The target is the protein component of ribonuclease P from Bdellovibrionota, part of the enzyme that trims precursor tRNAs. Its binding site spans helices, strands and loops, where exposed aromatic side chains lie among positively charged ones.

Target sequence: MLEVQKRLRHSWEFRRFFGQSQTIRLSECLVYFMKNEQDTFRLGITMKARGNSVQRNRVKREIREAFRALSPLLGKKDYNVVVPSSKKLVFPYQRMLRQALGHEFRQALLKDEIEPAGTGNGKASQ

Starting binder, a 126-residue nanobody: QVQLVESGGGLVQAGGSLRLSCAVSGRTFSIYDAGWFRQAPGKEREFVATIEWSDGDTLYADSVKGRFTISRDTAKNMVFLQMNSLKIEDTALYYCAVASPEDPGLPFHPDYYDYWGQGTQVTVSS

The predicted pose of the binder on its target:
């Protein structure tokens, strides 16, 4: 289980992604990421797909387990996984999502394709 | 069931001002974030502004920063958008939206929001 200190929970933590983050599109989700000032990665989840609480919690567990397994590759970055509204939170989505994170995302991390955007154009209001 | 009703839209000349209102009513859920989005014909729904309900912290799209001000009245469950120095490109259908705190997420993403109004048209002419 992903530890509480590695979870984004407060609204201001999610607002930081605006204008400062990069996005990678995976087959089953979107991943926003940006550097942080912490000693580890942190994970937030934006659940756009609709479902009951059991379905949503199951998908969140899959994402958290995948990120725990990827920990050595994640660095000091905040991540937000967006589960798109087009997805149905039933089998086989859960398996496909696990595979996308375990393979597609992992390969992107290993190839250093997840570099922060350059400076200059990210202006977020606070 | 929660209802959102926008008002205050209309036709205005470029450089003019308009104030949008959104009344949130019905049996509810605590409001965690409230926001305004807009959609021009043939375009995807675009983030405009969001406000955290308890602390009043705001976030604005770069295209409206310095011209638009989001605010809320927590006693009356109302959300406002003061729009100044309007430009032709601000022409769109404007939606208000509110999110509950069950799952915090990216407040600039439209699917983060649980309840939506029907929209109010803003048309800016030269």
């Amino acid at each position: 289980m992903l530890e509480v200190q590695k979870r984004l929970r407060h609204s201001w933590e999610f607002r930081r992604f605006f204008g400062q983050s990069q996005t990678i599109r995976l087959s089953e989700c979107l991943v926003y990421f940006m550097k942080n000032e912490q000693d580890t990665f942190r994970l937030g989840i934006t659940m756009k797909a609709r479902g009951n609480s059991v379905q949503r919690n199951r998908v969140k567990r899959e994402i958290r387990e995948a990120f725990r397994a990827l920990s050595p590759l994640l660095g000091k970055k905040d991540y937000n996984v967006v589960v798109p509204s087009s997805k149905k939170l039933v089998f086989p989505y859960q398996r496909m999502l696990r595979q996308a994170l375990g393979h597609e995302f992992r390969q992107a991390l290993l190839k250093d394709e997840i570099e922060p955007a350059g400076t200059g154009n990210g202006k977020a209001s606070q | 069931q929660v209802q959102l009703v926008e008002s205050g839209g209309g036709l205005v000349q470029a450089g003019g001002s308009l104030r949008l209102s959104c009344a949130v009513s019905g049996r509810t859920f605590s409001i965690y974030d409230a926001g305004w989005f807009r959609q021009a014909p043939g375009k995807e729904r675009e983030f405009v502004a969001t406000i955290e309900w308890s602390d009043g912290d705001t976030l604005y799209a770069d295209s409206v920063k310095g011209r638009f001000t989001i605010s809320r009245d927590t006693a009356k469950n109302m959300v406002f958008l003061q729009m100044n120095s309007l430009k032709i490109e601000d022409t769109a259908l404007y939606y208000c939206a509110v999110a509950s705190p069950e799952d915090p997420g990216l407040p600039f993403h439209p699917d983060y929001y649980d309840y939506w109004g029907q929209g109010t048209q803003v048309t800016v002419s030269s």

Numbering is sequential along each chain, not by an antibody scheme. All structures and effects described here were computed, not measured. Each step mutated the template, the best design up to that point.

## Step 1: L106S

The binder's L106, in CDR3, packed against target F14, F17, Y32 and N80, and its backbone hydrogen-bonded to T46. L106S was predicted to underperform the template. No reliable pose emerged, probably because small, polar serine could not fill this aromatic patch.

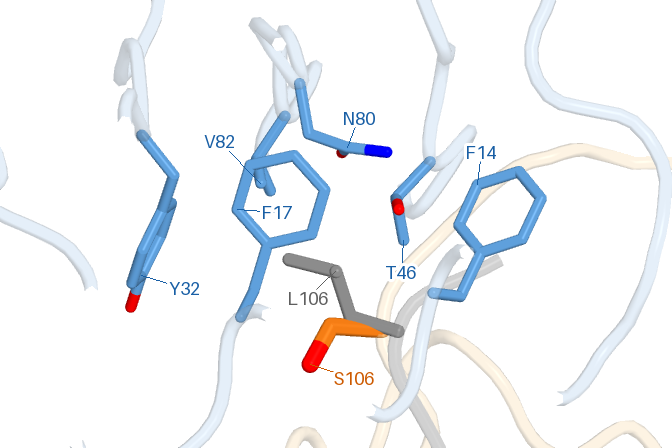
L106S overlaid on the template's pose near target F14, F17, Y32 and T46, with the old side chain gray, the new one orange and target residues blue. Only one of the repeated predictions is pictured each time, with dashes for its possible hydrogen bonds; a bond that most other predictions lack is treated as absent in the text.

## Step 2: Y32F and D111R

The binder's Y32, in CDR1, touched target S11, while D111, in CDR3, packed on K48 and hydrogen-bonded to S85. With Y32F and D111R, predicted engagement waned and the binder's placement became uncertain. Arginine may have been repelled by K48, although the lost tyrosine hydroxyl could also have mattered.

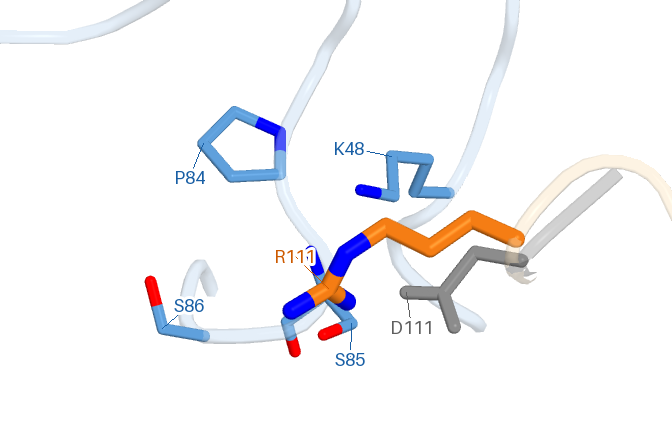
D111R overlaid on the template's pose near target K48, P84 and S85.

## Step 3: F108E and D111N

The binder's F108, in CDR3, lay against target F17 and F18, and D111 against K48 and S85. F108E with D111N reduced predicted binding and left no dependable pose. A carboxylate would suit those rings poorly, but its effect could not be separated from neutralizing D111.

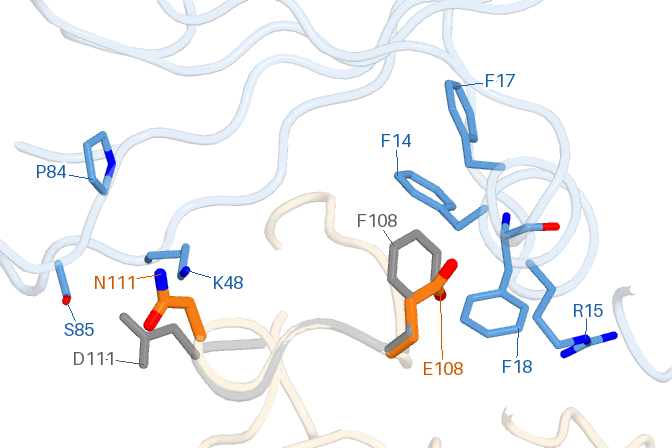
F108E and D111N overlaid on the template's pose near target F17, F18, K48 and S85.

## Step 4: P107T and Y113P

In CDR3, P107 rested on target F14 and R15, and the backbone of Y113 hydrogen-bonded to R50. P107T with Y113P was a predicted regression, with the complex poorly defined. Removing one proline and adding another may have reshaped the loop.

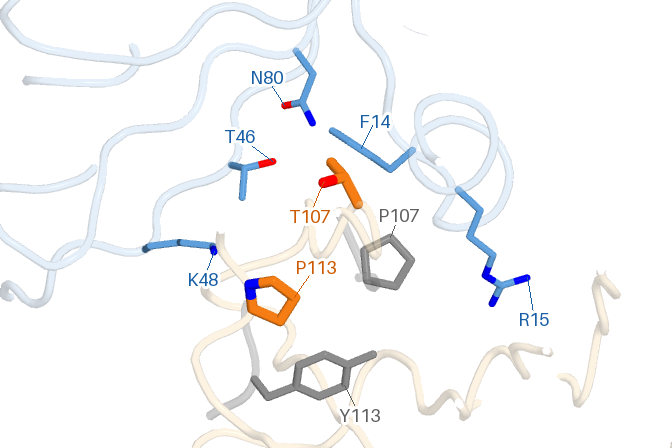
P107T and Y113P with target F14, R15 and K48.

## Step 5: P104Y and L106P

The binder's P104, also in CDR3, touched target R9 and F14, while L106 occupied the aromatic patch. P104Y with L106P gave a likely poorer binder, which could not be placed with confidence. Both mutations changed backbone freedom, and proline also lacked leucine's reach.

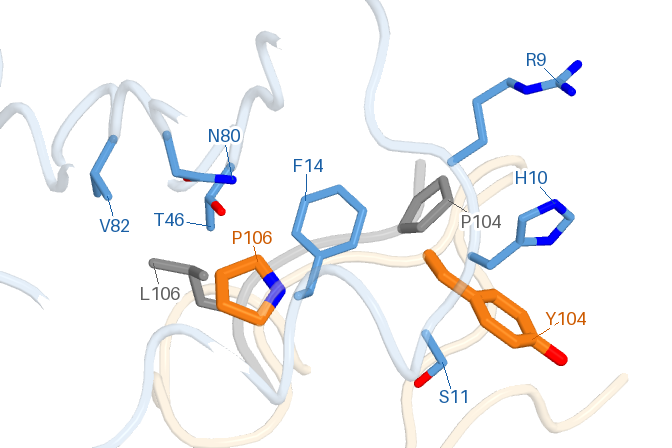
P104Y and L106P overlaid on the template's pose near target R9, F14 and T46.

## Step 6: L59Y

The binder's L59, in CDR2, packed on target R15 and F18. L59Y underperformed the template in the prediction and yielded no trustworthy pose. The rigid ring was perhaps too bulky for this space.

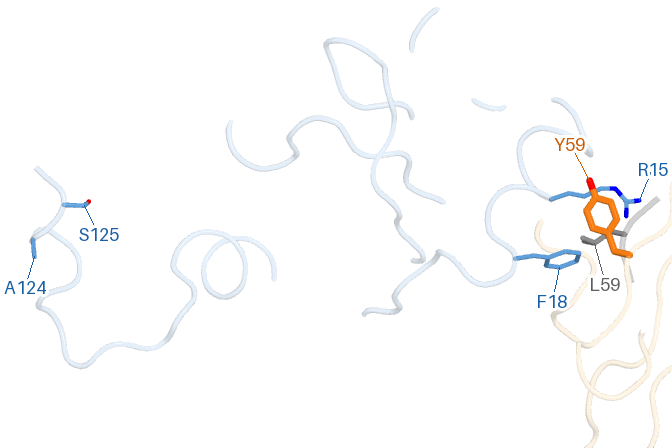
L59Y beside target R15 and F18.

## Step 7: L59P and D103L

Alongside L59's contacts with target R15 and F18, the binder's D103, in CDR3, formed salt bridges with R56 and K60. Modelled engagement weakened with L59P and D103L, and the pose was unresolved. Either the lost charge pairing or a proline distorting CDR2 could have been responsible.

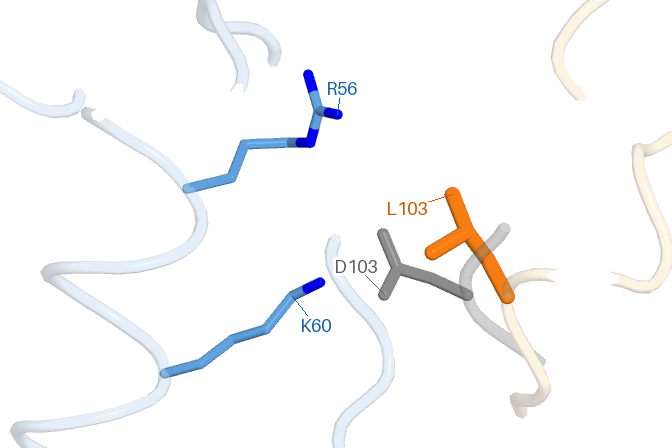
D103L overlaid on the template's pose near target R56 and K60.

## Step 8: E52R

The binder's E52, in CDR2, touched target S11 and formed a salt bridge with R15. E52R greatly improved predicted binding, and this variant became the template.

R52 hydrogen-bonded to S11 and packed against R15 despite their like charges. Arginines can stack, and the binder's acidic D33 and D57, both paired with R15 in this design, may have offset the repulsion. CDR3 also adjusted. F108 reached target Y32, and D111 exchanged its packing on K48 for a backbone hydrogen bond there and packing on P84, while H109 lost its hydrogen bond to K48. The gain may therefore have reflected a better fit across the site.

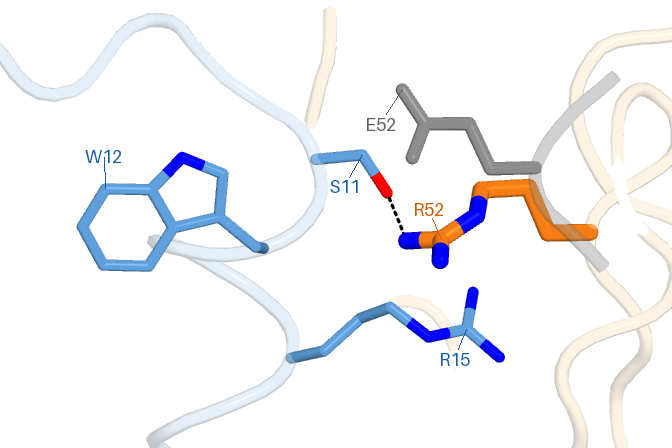
E52R beside target S11, W12 and R15.

## Step 9: L59V

The binder's L59 still bridged target R15 and F18. L59V was a large predicted regression. Valine kept F18 but lost R15, and binder D57 lost its hydrogen bond to the R15 backbone. A new salt bridge from binder E102 to target K60 did not compensate. With tyrosine also unfavorable, this position seemed to need leucine's particular length and shape.

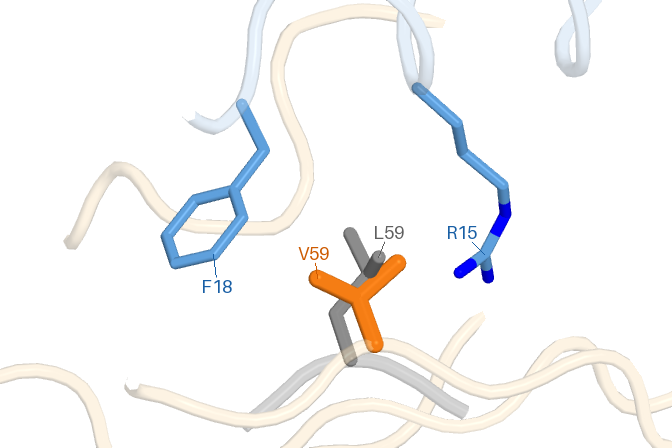
L59V beside target R15 and F18.

## Step 10: R52Y

The binder's R52 hydrogen-bonded to target S11 and lay against R15. R52Y produced a likely poorer binder. Tyrosine still packed on R15, but the S11 bond vanished and the pose shifted. Binder D55 gained a salt bridge to R15 and P104 reached target H10 and T46, while D33's salt bridge, D57's backbone bond and binder Y32's contact with S11 were lost. Packing alone apparently could not preserve the polar network.

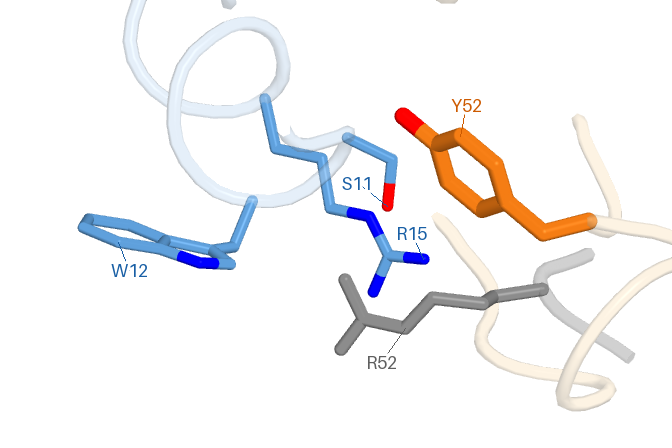
R52Y beside target S11, W12 and R15.

## Step 11: Y113L

By now the binder's Y113 only grazed target K48. Y113L was predicted to fall far short of the template, with no settled pose. So slight a contact did not explain the loss; the tyrosine may have supported CDR3 itself.

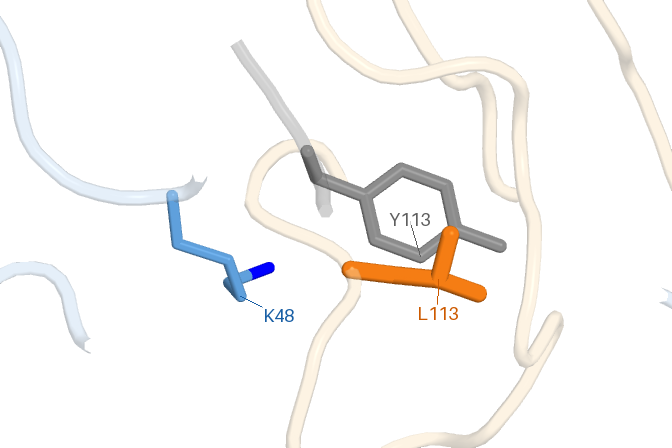
Y113L near target K48.

## Step 12: T50S and L59Y

In CDR2, T50 brushed target R15, and L59 packed on R15 and F18. With T50S and L59Y, computed engagement fell sharply and the placement was unreliable. L59Y had already been unfavorable on the earlier template, so the role of T50S remained unclear.

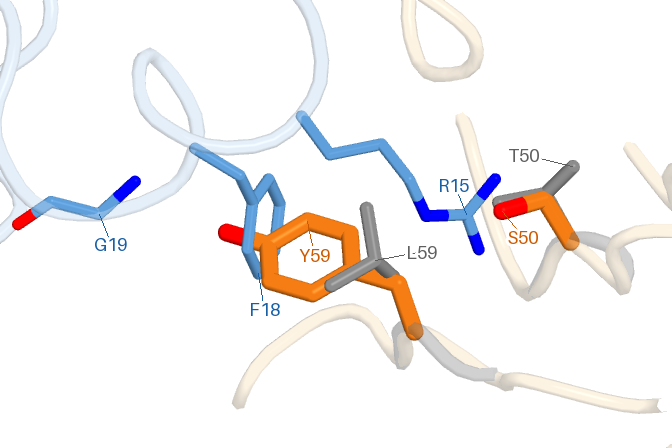
T50S and L59Y overlaid on the template's pose near target R15 and F18.

## Step 13: R52S and F108P

The binder's R52 met target S11 and R15, while F108 lay among target F17, F18 and Y32. R52S with F108P greatly reduced predicted binding, leaving no credible pose. Both replacements were much smaller, and either could have left a gap.

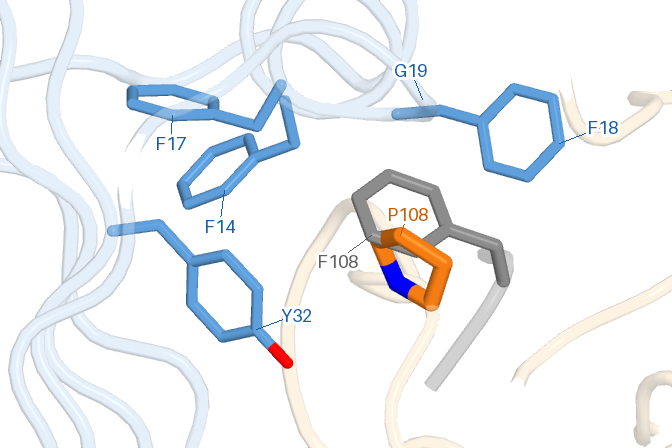
F108P near target F17, F18 and Y32.

## Step 14: D111T

The binder's D111 shared a backbone hydrogen bond with target K48, packed on P84 and S85, and hydrogen-bonded to S85. D111T was a steep predicted regression, and its pose was uncertain. Branched, neutral threonine probably could not reproduce the carboxylate's bonding. The earlier arginine and asparagine variants, though carrying other mutations, had also lacked that charge.

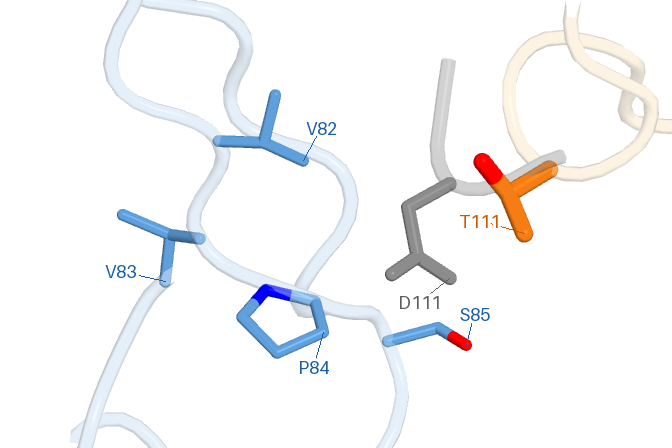
D111T near target V83, P84 and S85.

## Step 15: Y113S

The binder's Y113 lay at the edge of the interface, just reaching target K48. Y113S gave a likely much poorer binder without a well-defined pose. Again the contacts offered little explanation, but neither leucine nor serine had sufficed, suggesting a structural role for the ring.

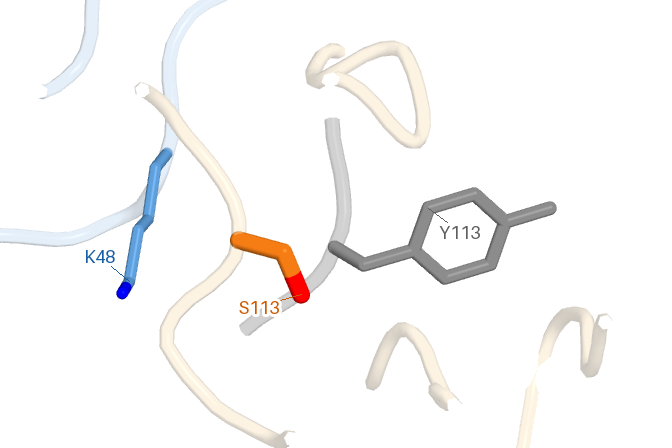
Y113S overlaid on the template's pose near target K48.

## Step 16: Y32K and D33N

In CDR1, the binder's Y32 touched target S11 and D33 formed a salt bridge with R15. Y32K with D33N was predicted to underperform the template by a wide margin and could not be reliably positioned. Adding a positive charge and removing a negative one plausibly upset the balance around R15.

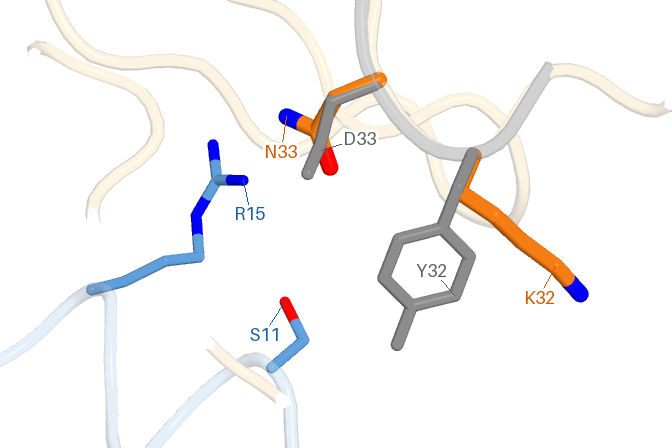
Y32K and D33N overlaid on the template's pose near target S11 and R15.

## Step 17: D33E and S100G

The binder's D33 paired with target R15, whereas S100, in CDR3, made no consistent target contact. Predicted engagement intensified with D33E and S100G, and both were carried into the template. E33 kept the salt bridge, G100 likewise had no lasting contact, and binder L106 gained packing on target T46. Glutamate's reach or glycine's flexibility may have helped, but neither was tested alone.

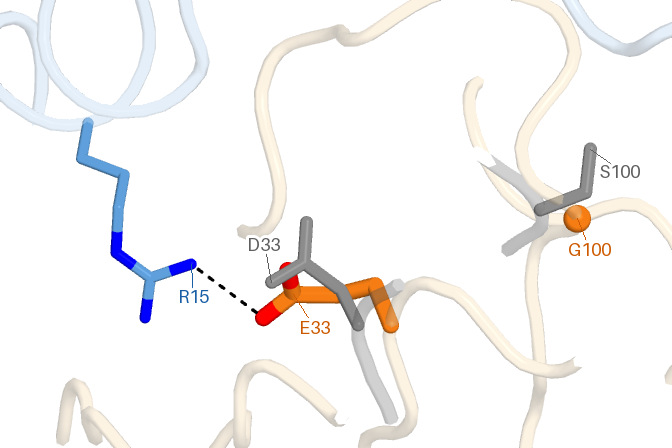
D33E and S100G with target R15.

## Step 18: E102T and F108H

In CDR3, E102 formed a salt bridge with target R56, and F108 packed on target F17, F18 and Y32. E102T with F108H sharply reduced predicted binding and left the pose in doubt. The pair removed a complementary charge and made a hydrophobic ring more polar, and either could have been costly.

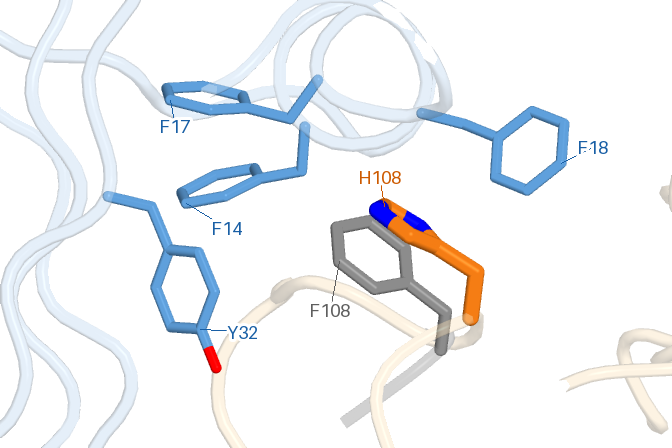
F108H near target F17, F18 and Y32.

## What the predictions favored

The best design came from step 17 and carried D33E, E52R and S100G. It was predicted to bind far better than the starting nanobody, with a confidently modelled interface.

Final sequence: QVQLVESGGGLVQAGGSLRLSCAVSGRTFSIYEAGWFRQAPGKEREFVATIRWSDGDTLYADSVKGRFTISRDTAKNMVFLQMNSLKIEDTALYYCAVAGPEDPGLPFHPDYYDYWGQGTQVTVSS

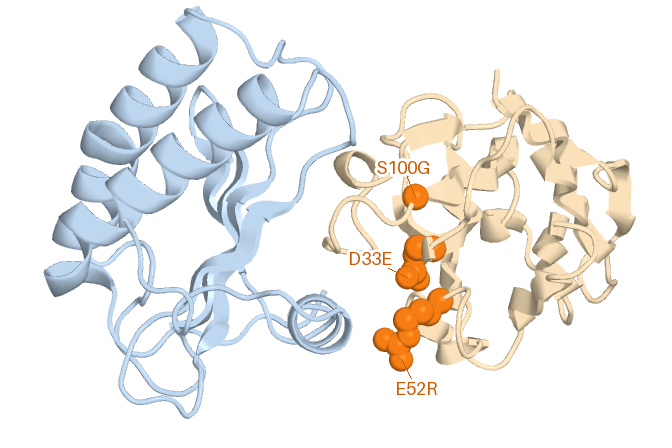
The whole final complex, with the target pale blue, the binder pale orange and side chains changed from the start as orange spheres.

The predictions favored a hydrophobic center: binder L106 and F108 against the target's F14, F17, F18 and Y32, flanked by P104 and P107, with L59 spanning target R15 and F18. Around it, they favored acidic binder residues: E33 and D57 at target R15, E102 at R56, D103 at K60, and D111 hydrogen-bonded to S85. Position 52 did best with arginine, reaching target S11, even though charge alone would have suggested glutamate.

The clearest changes to avoid, judged from single mutations, were serine at binder position 106, valine or tyrosine at 59, tyrosine at 52, threonine at 111, and leucine or serine in place of the peripheral Y113. Replacing F108, adding or removing CDR3 prolines, and neutralizing the acids at 33, 102 or 103 were also disfavored, though only as parts of paired mutations.